# Designing a nanobody against hydroxymyristoyl-ACP dehydratase

The target was hydroxymyristoyl-ACP dehydratase from Bacteroidaceae.

Target sequence: MILRNNLYTVIRKEETSGGISYVIRLNPDHFIYEAHFPGEPVTPGVCILQLAQELLALEINEHLELKKIKNAKFTAVISPDQLTELTVAFPSIEIGKEEVACQCVISNIQLDLVYAKLSIICRKHERYEL

Starting nanobody, numbered sequentially: EVQLVESGGGLVQAGGSLGLSCSASGLTVGTNGMGWYRQAPGKQREFVARIRKAGSISYADTVKGRFTISRDNAKNTVYLQMNSLKPEDTAVYYCSSFGGNLEQYWGQGTLVTVSS

Here is the predicted structure of the unmutated complex.
Amino acid sequence: MILRNNLYTVIRKEETSGGISYVIRLNPDHFIYEAHFPGEPVTPGVCILQLAQELLALEINEHLELKKIKNAKFTAVISPDQLTELTVAFPSIEIGKEEVACQCVISNIQLDLVYAKLSIICRKHERYEL
Amino acid sequence: EVQLVESGGGLVQAGGSLGLSCSASGLTVGTNGMGWYRQAPGKQREFVARIRKAGSISYADTVKGRFTISRDNAKNTVYLQMNSLKPEDTAVYYCSSFGGNLEQYWGQGTLVTVSS
């Protein structure tokens, strides 16, 4: 299931000498927030991992599959109700022959709050599969 | 074209009540989530209440038990009933929605002033 343009939308991309970032907004009307949880909406950690993988795939223009979570630290709950933009930063991306590794930080600059720090390894698809 | 138009703001004394309305056109209230936000002078805009298209409701902790969001699908209108008002509720109140294109839409706002 693809989350981009479903659970979240990309507002803009920012490029600096320190790396690239995507600014996104969550869809507070997404059906997942009825299940997680009525009156107390919470973005599940698996969705956070998937959105990071999707944005990495978008950045490098490859088809990626998450293979390994080297580290995932969830430091604050992401509620979709706040009127805030989320910054998904990639301070490092290491592109190999068959794999792509990255560090990813998800934060809200306006609230000065970090929600997650991720270190993941994705597999490249060697060819388009039918 | 999506338009959201708030009404019902005004001056009210502390402990009083006020009802806000938001009329929508270009989107359907019954099939889109609707929310209320507010912005006090010198502060960031903050979440107040949301009613999702499936009908679940969430409130900011600062208004739980005092404010009630509701909708009337036949009138394409969402409401915010504000009871037991406090001076700290003074703000411009905004109606908001995500339309079918996942863009966030805003009204122009209605000023609520709560005097002590």
């Amino acid at each position: 299931m693809i989350l981009r343009n479903n659970l979240y939308t990309v507002i803009r991309k920012e490029e600096t000498s320190g790396g690239i970032s995507y600014v996104i907004r969550l869809n507070p009307d997404h059906f997942i927030y009825e299940a997680h949880f009525p009156g107390e909406p919470v973005t599940p950690g698996v969705c956070i991992l998937q959105l990071a993988q999707e944005l990495l795939a978008l950045e490098i223009n490859e088809h990626l599959e998450l293979k390994k979570i080297k580290n995932a630290k969830f430091t604050a709950v992401i509620s979709p109700d706040q009127l805030t933009e989320l910054t998904v930063a990639f301070p490092s991306i290491e592109i190999g022959k068959e794999e792509v590794a990255c560090q990813c930080v998800i934060s809200n600059i306006q609230l000065d709050l970090v929600y997650a720090k991720l270190s993941i390894i994705c597999r490249k698809h060697e060819r388009y599969e039918l | 074209e999506v338009q959201l138009v708030e009404s019902g703001g005004g001056l009210v004394q502390a402990g009083g009540s006020l009802g806000l309305s938001c009329s929508a056109s270009g989107l359907t209230v019954g099939t889109n989530g609707m929310g209320w936000y507010r912005q006090a002078p010198g502060k960031q805009r903050e979440f107040v209440a949301r009613i999702r298209k499936a009908g679940s409701i969430s409130y900011a902790d600062t208004v739980k038990g005092r404010f009630t969001i509701s909708r009337d699908n036949a009138k394409n209108t969402v409401y915010l009933q504000m009871n037991s008002l406090k001076p700290e509720d003074t703000a411009v109140y905004y109606c908001s929605s995500f339309g079918g294109n996942l863009e966030q839409y805003w009204g122009q706002g209605t000023l609520v002033t709560v005097s002590s």

All complexes were modeled, so structures and binding outcomes alike are predictions, not measurements.

## The CDR loops and target D81

The first mutant combined G33K in CDR1 with R50D and R52V in CDR2, and was predicted to render the binder far less potent. No reliable pose emerged. In the starting design, binder G33 had hydrogen-bonded through its backbone to target D29, while both arginines formed salt bridges with target D81. Removing those positive charges and placing an acid nearby was a plausible cause, though the edits were not separated. The starting design remained the incumbent.

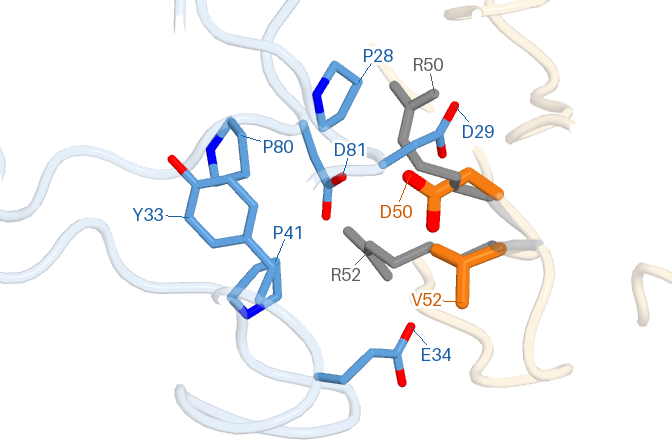
R52V and R50D laid onto the earlier pose near target P28, E34 and D81, with old side chains gray, new ones orange and target residues blue. Each close-up shows one of several predicted models, with close polar atoms joined by dashes; the discussion ignores those that don't recur across predictions.

For S56P, S58M, F98Y and L102K, the expectation was much weaker binding. This mutant also lacked a dependable pose and was dropped. The CDR2 serines had hydrogen-bonded to target E34 and D81, respectively, using hydroxyls that proline and methionine lack. In CDR3, F98 had rested against target R25 and P28, and L102 against target N5, T9 and N27. Any of these sites could have suffered.

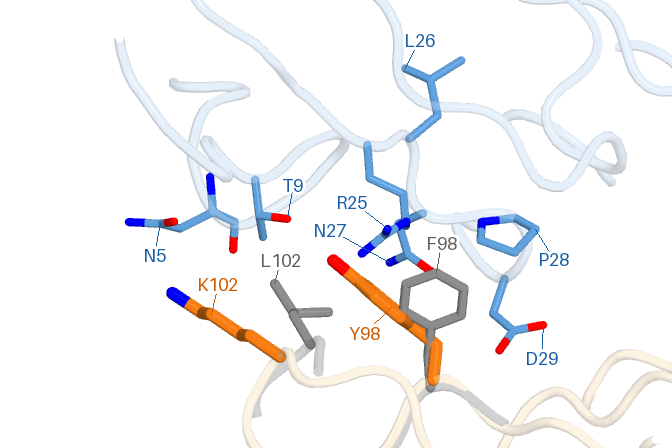
F98Y and L102K laid onto the earlier pose near target N5, T9, R25 and P28.

## Target R25 and E34

When A54R and Q104E were introduced, the predicted verdict was improvement. In CDR3, the hydrogen bond from Q104 to target R25 became a salt bridge, as suits a carboxylate facing arginine. In CDR2, R54 kept alanine's packing against target E34 and added a backbone hydrogen bond. These gains apparently outweighed losing the bond from binder G33 to target D29 and the packing of binder F98 on target R25. The mutant became the incumbent.

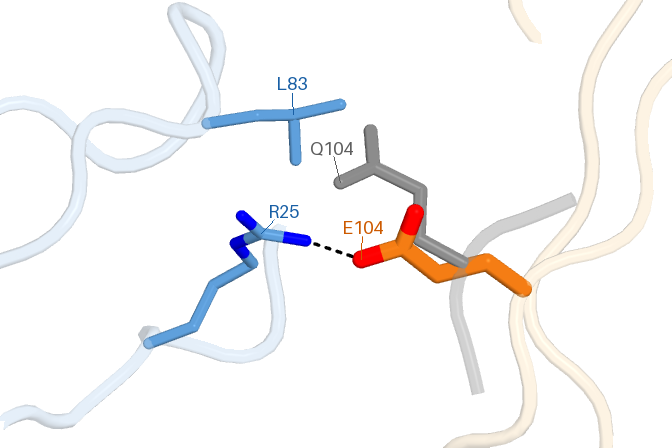
Q104E beside target R25 and L83.

The computed call for G33R, S56G, S58T and L102G was a steep fall in binding. With no credible pose, the mutant was discarded. The glycine edits removed side chains that had contacted target E34 and the N5, T9 and N27 patch. Threonine added a branch where binder S58 bonded to target D81, and arginine added bulk near target D29. Their effects could not be disentangled.

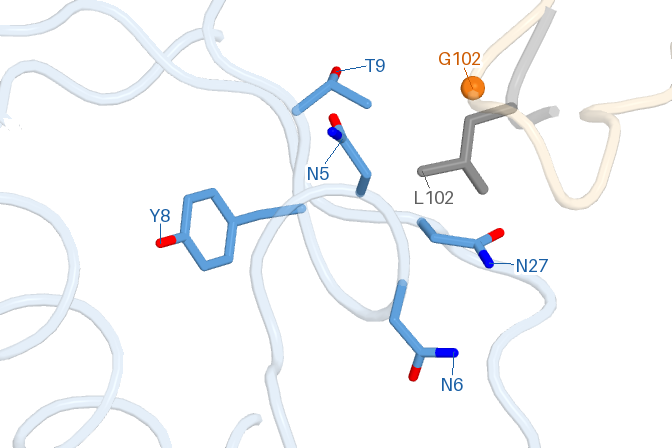
L102G laid onto the earlier pose near target N5, T9 and N27.

M34H, R54H and F98H were predicted to make the binder less potent. Binder H54 still lay against target E34 but lacked the backbone hydrogen bond. H98 kept contact with target P28 but lost L83, perhaps because histidine is smaller and more polar than phenylalanine. Binder residue 34, in CDR1, lost its faint contact with target D29. Binder R50 also lost a salt bridge to that aspartate, although G33 regained its bond there. The incumbent stood.

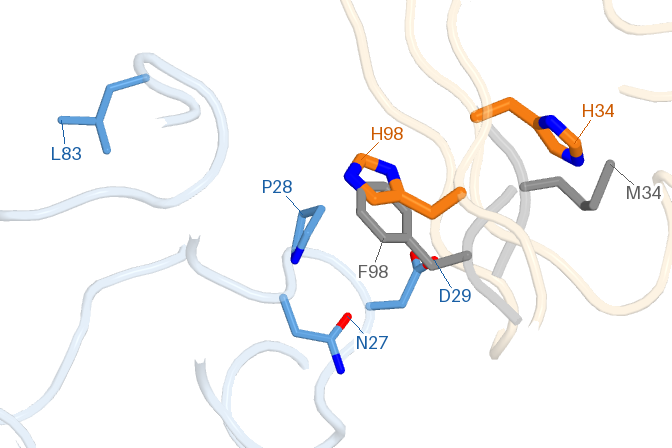
F98H and M34H near target N27, P28, D29 and L83.

## The CDR3 tip and the CDR2 turn

K53R, G100D, N101Y and L102G were expected to strengthen binding. Binder R53 made a backbone hydrogen bond to target E34, which lysine had only grazed. D100 and Y101 made light new contacts around target N5, while G102 gave up most of leucine's packing. Nearby, binder G99 gained a backbone hydrogen bond to target N27, and F98 settled against target N27 and D29. A flexible glycine may have helped the loop reseat. Despite a lost salt bridge between binder K64 and target E40, all four edits passed into the incumbent.

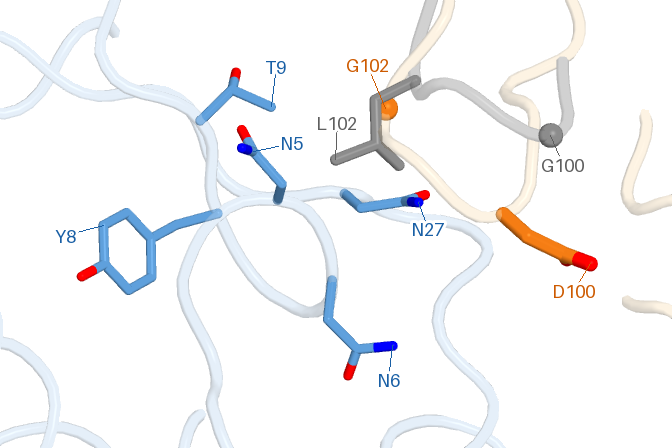
L102G and G100D near target N5, N6, T9 and N27.

With R54N and S58N, the modeled verdict was essentially no change. Binder N58 preserved serine's hydrogen bond to target D81 and packed against G39 and P41, suggesting that another small polar residue could serve. Binder positions 53, 54 and 56 lost hydrogen bonds to target E34, while D100 gained one to target N6. Neither edit was kept.

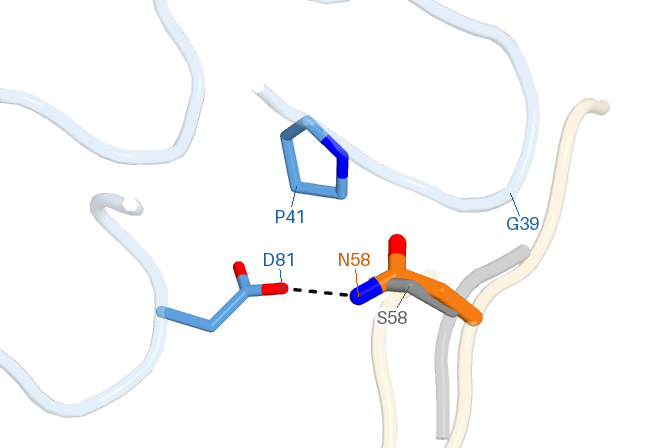
S58N beside target G39, P41 and D81.

For R54Q, S56G and E103K, the prediction was that binding went up. Binder Q54 retained arginine's packing and backbone hydrogen bond at target E34, so positive charge seemed unnecessary there. G56 surrendered serine's bond to E34, but neighboring I57 gained a backbone-to-backbone hydrogen bond with target G39, perhaps through added flexibility. Binder Y101 formed a similar bond with target N5 and packed against it. Position 103 made no lasting contact before or after, leaving its role unexplained. This mutant became the incumbent.

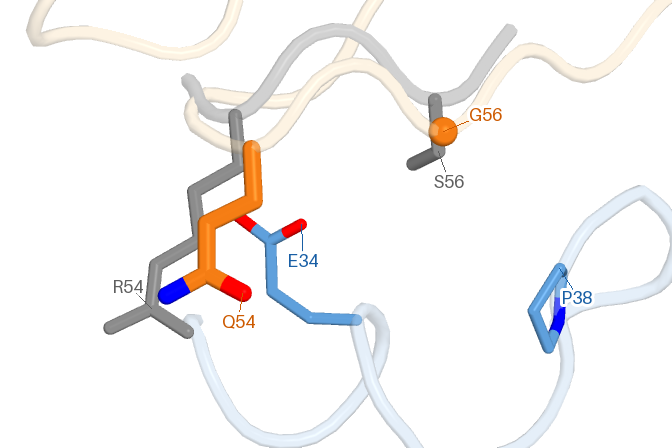
R54Q and S56G beside target E34 and P38.

R53M and E104G rendered the binder far less potent in the model. Binder M53 lost the backbone hydrogen bond to target E34, and glycine could not replace the salt bridge from E104 to target R25. Binder Y101 also lost its hold on target N5. Weakened anchors in both CDR2 and CDR3 probably accounted for the decline, and the incumbent was retained.

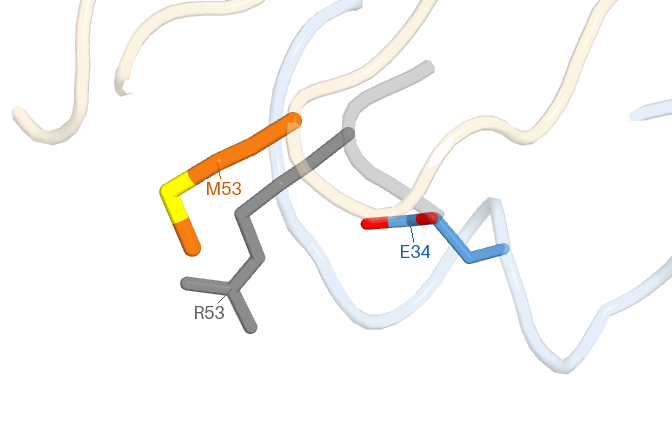
R53M beside target E34.

Y101N and G102D were expected to weaken binding greatly. Binder D102 gained a hydrogen bond to target T9, but N101 lost tyrosine's packing and backbone bond at target N5. Farther away, the backbone bonds from binder I57 to target G39 and from binder F47 to target Q82 disappeared. The new polar contact apparently could not offset a wider shift in fit, and the mutant was set aside.

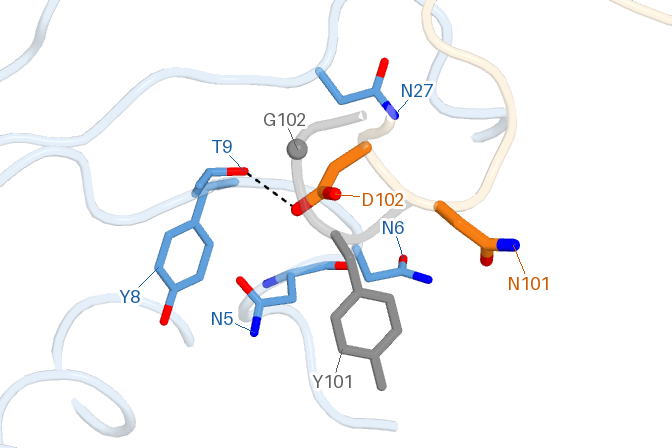
Y101N and G102D near target N5, N6 and T9, with the old binder laid onto the new pose.

## The loops facing target N6 and N27 to P41

On introducing M34H, R52K, G55I and D100L, the predicted verdict was severe impairment. No trustworthy pose was found, and the incumbent stayed. Binder R52 had bridged to target D81, bonded to the P28 backbone and packed against Y33, E34 and P41. Lysine kept the charge but lacked the broad guanidinium group that probably supported this network. Leucine also removed the carboxylate of binder D100, which had bonded to target N6. Binder positions 34 and 55 had made only marginal contact.

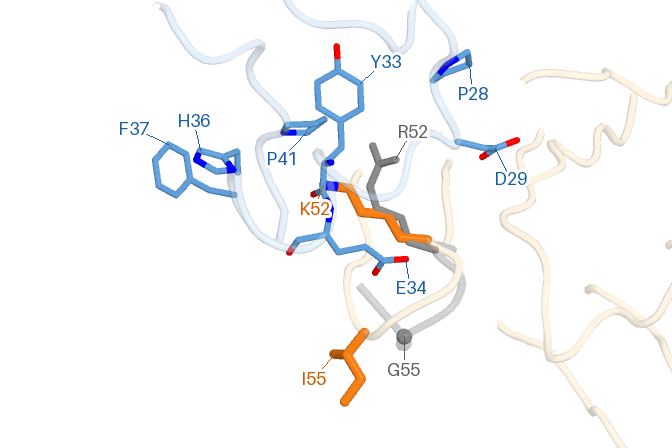
R52K and G55I laid onto the earlier pose near target P28, Y33, E34 and P41.

The computed call for G55R and D100I was sharply reduced binding. Binder I100 lost the hydrogen bond to target N6, and R55, like glycine, only brushed target E34. Binder R53 exchanged its backbone bond to E34 for a salt bridge, while framework Y37 and F47 lost contacts at target D81 and Q82. A nonpolar residue facing asparagines, or strain from replacing a turn glycine, could have been responsible. Neither edit was adopted.

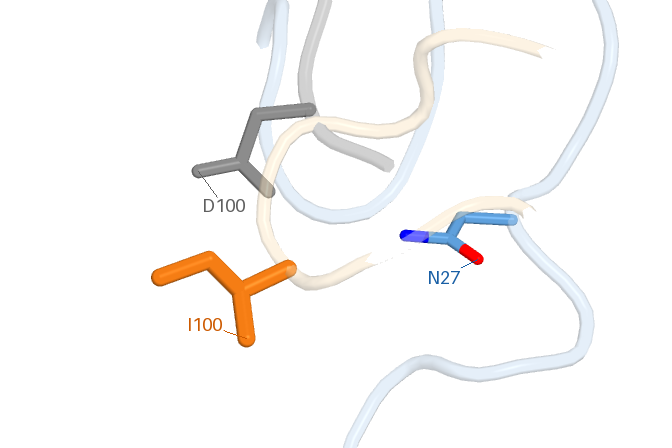
D100I near target N27, with the old binder laid onto the new pose.

G33L and G99L were predicted to leave the binder far less potent. The mutant had no convincing pose and was dropped. Binder G33 had lain lightly against target D29, and G99 had bonded through its backbone to target N27. Such close backbone approaches may have left little room for leucine.

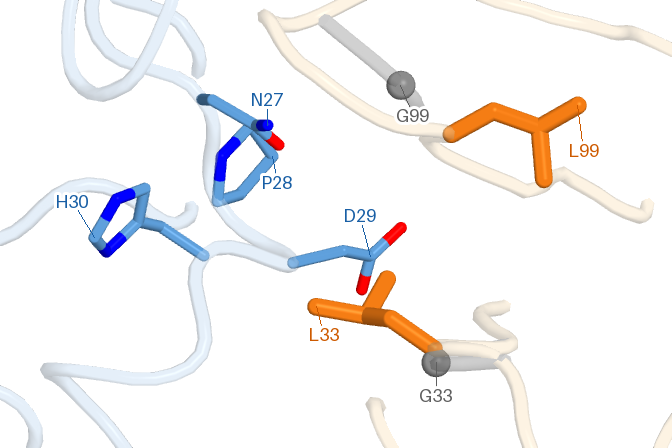
G33L and G99L laid onto the earlier pose near target N27, P28, D29 and H30.

G33D and G99H were expected to weaken binding severely. Again no pose was reliable, and the incumbent held. Polar replacements fared as poorly as leucines near target D29 and N27, pointing to size or backbone geometry. Every mutant that replaced binder G33 had lost its pose, although always alongside other edits.

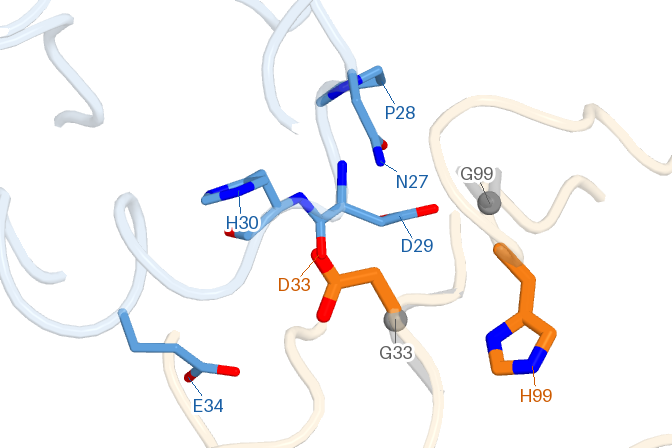
G99H and G33D laid onto the earlier pose near target N27, D29 and H30.

With R52Y, I57T and S58G, the modeled verdict was major impairment. No dependable pose remained, and the edits were discarded. Tyrosine could not reproduce the salt bridge from binder R52 to target D81, and glycine removed the S58 hydroxyl serving the same aspartate. Binder I57 had bonded to target G39 through its backbone, which threonine could in principle preserve, so the losses at D81 seemed the likelier cause.

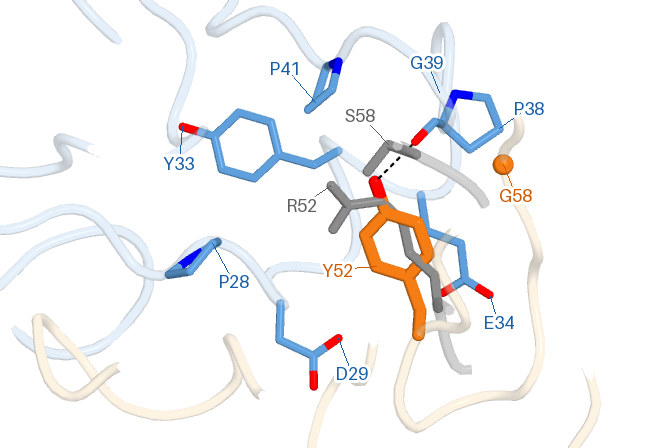
R52Y and S58G near target P28, E34, G39 and P41.

## What the target wants from a binder

The best design carried K53R, A54Q, S56G, G100D, N101Y, L102G, E103K and Q104E relative to the start. It had a confidently modeled interface and was predicted to bind far better.

Final sequence: EVQLVESGGGLVQAGGSLGLSCSASGLTVGTNGMGWYRQAPGKQREFVARIRRQGGISYADTVKGRFTISRDNAKNTVYLQMNSLKPEDTAVYYCSSFGDYGKEYWGQGTLVTVSS

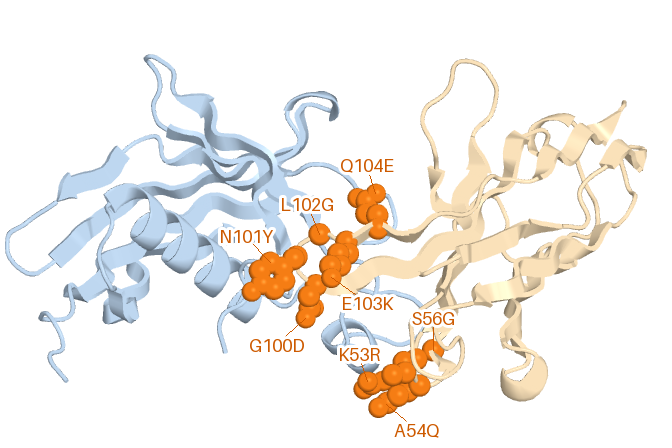
The final complex, with the target pale blue, the binder pale orange and side chains differing from the start as orange spheres.

The predictions favored arginines at binder positions 50 and 52, facing target D29 and D81, with a small hydrogen-bonding residue at 58. At the CDR2 turn, they favored R53 and Q54 against target E34, followed by glycines, with I57 bonding to the backbone of target G39.

In CDR3, the preferred arrangement was F98 against target P28 and L83, G99 at N27, D100 at N6, Y101 at N5 and E104 paired with R25. Framework Y37, F47 and W106, never varied, supplied aromatic packing along target D81 to L83.

The predictions argued against replacing binder glycines 33, 55 and 99, removing the charges at 50, 52 and 104, or placing a nonpolar side chain at 100. Because edits always came in groups, these preferences were inferences from combinations.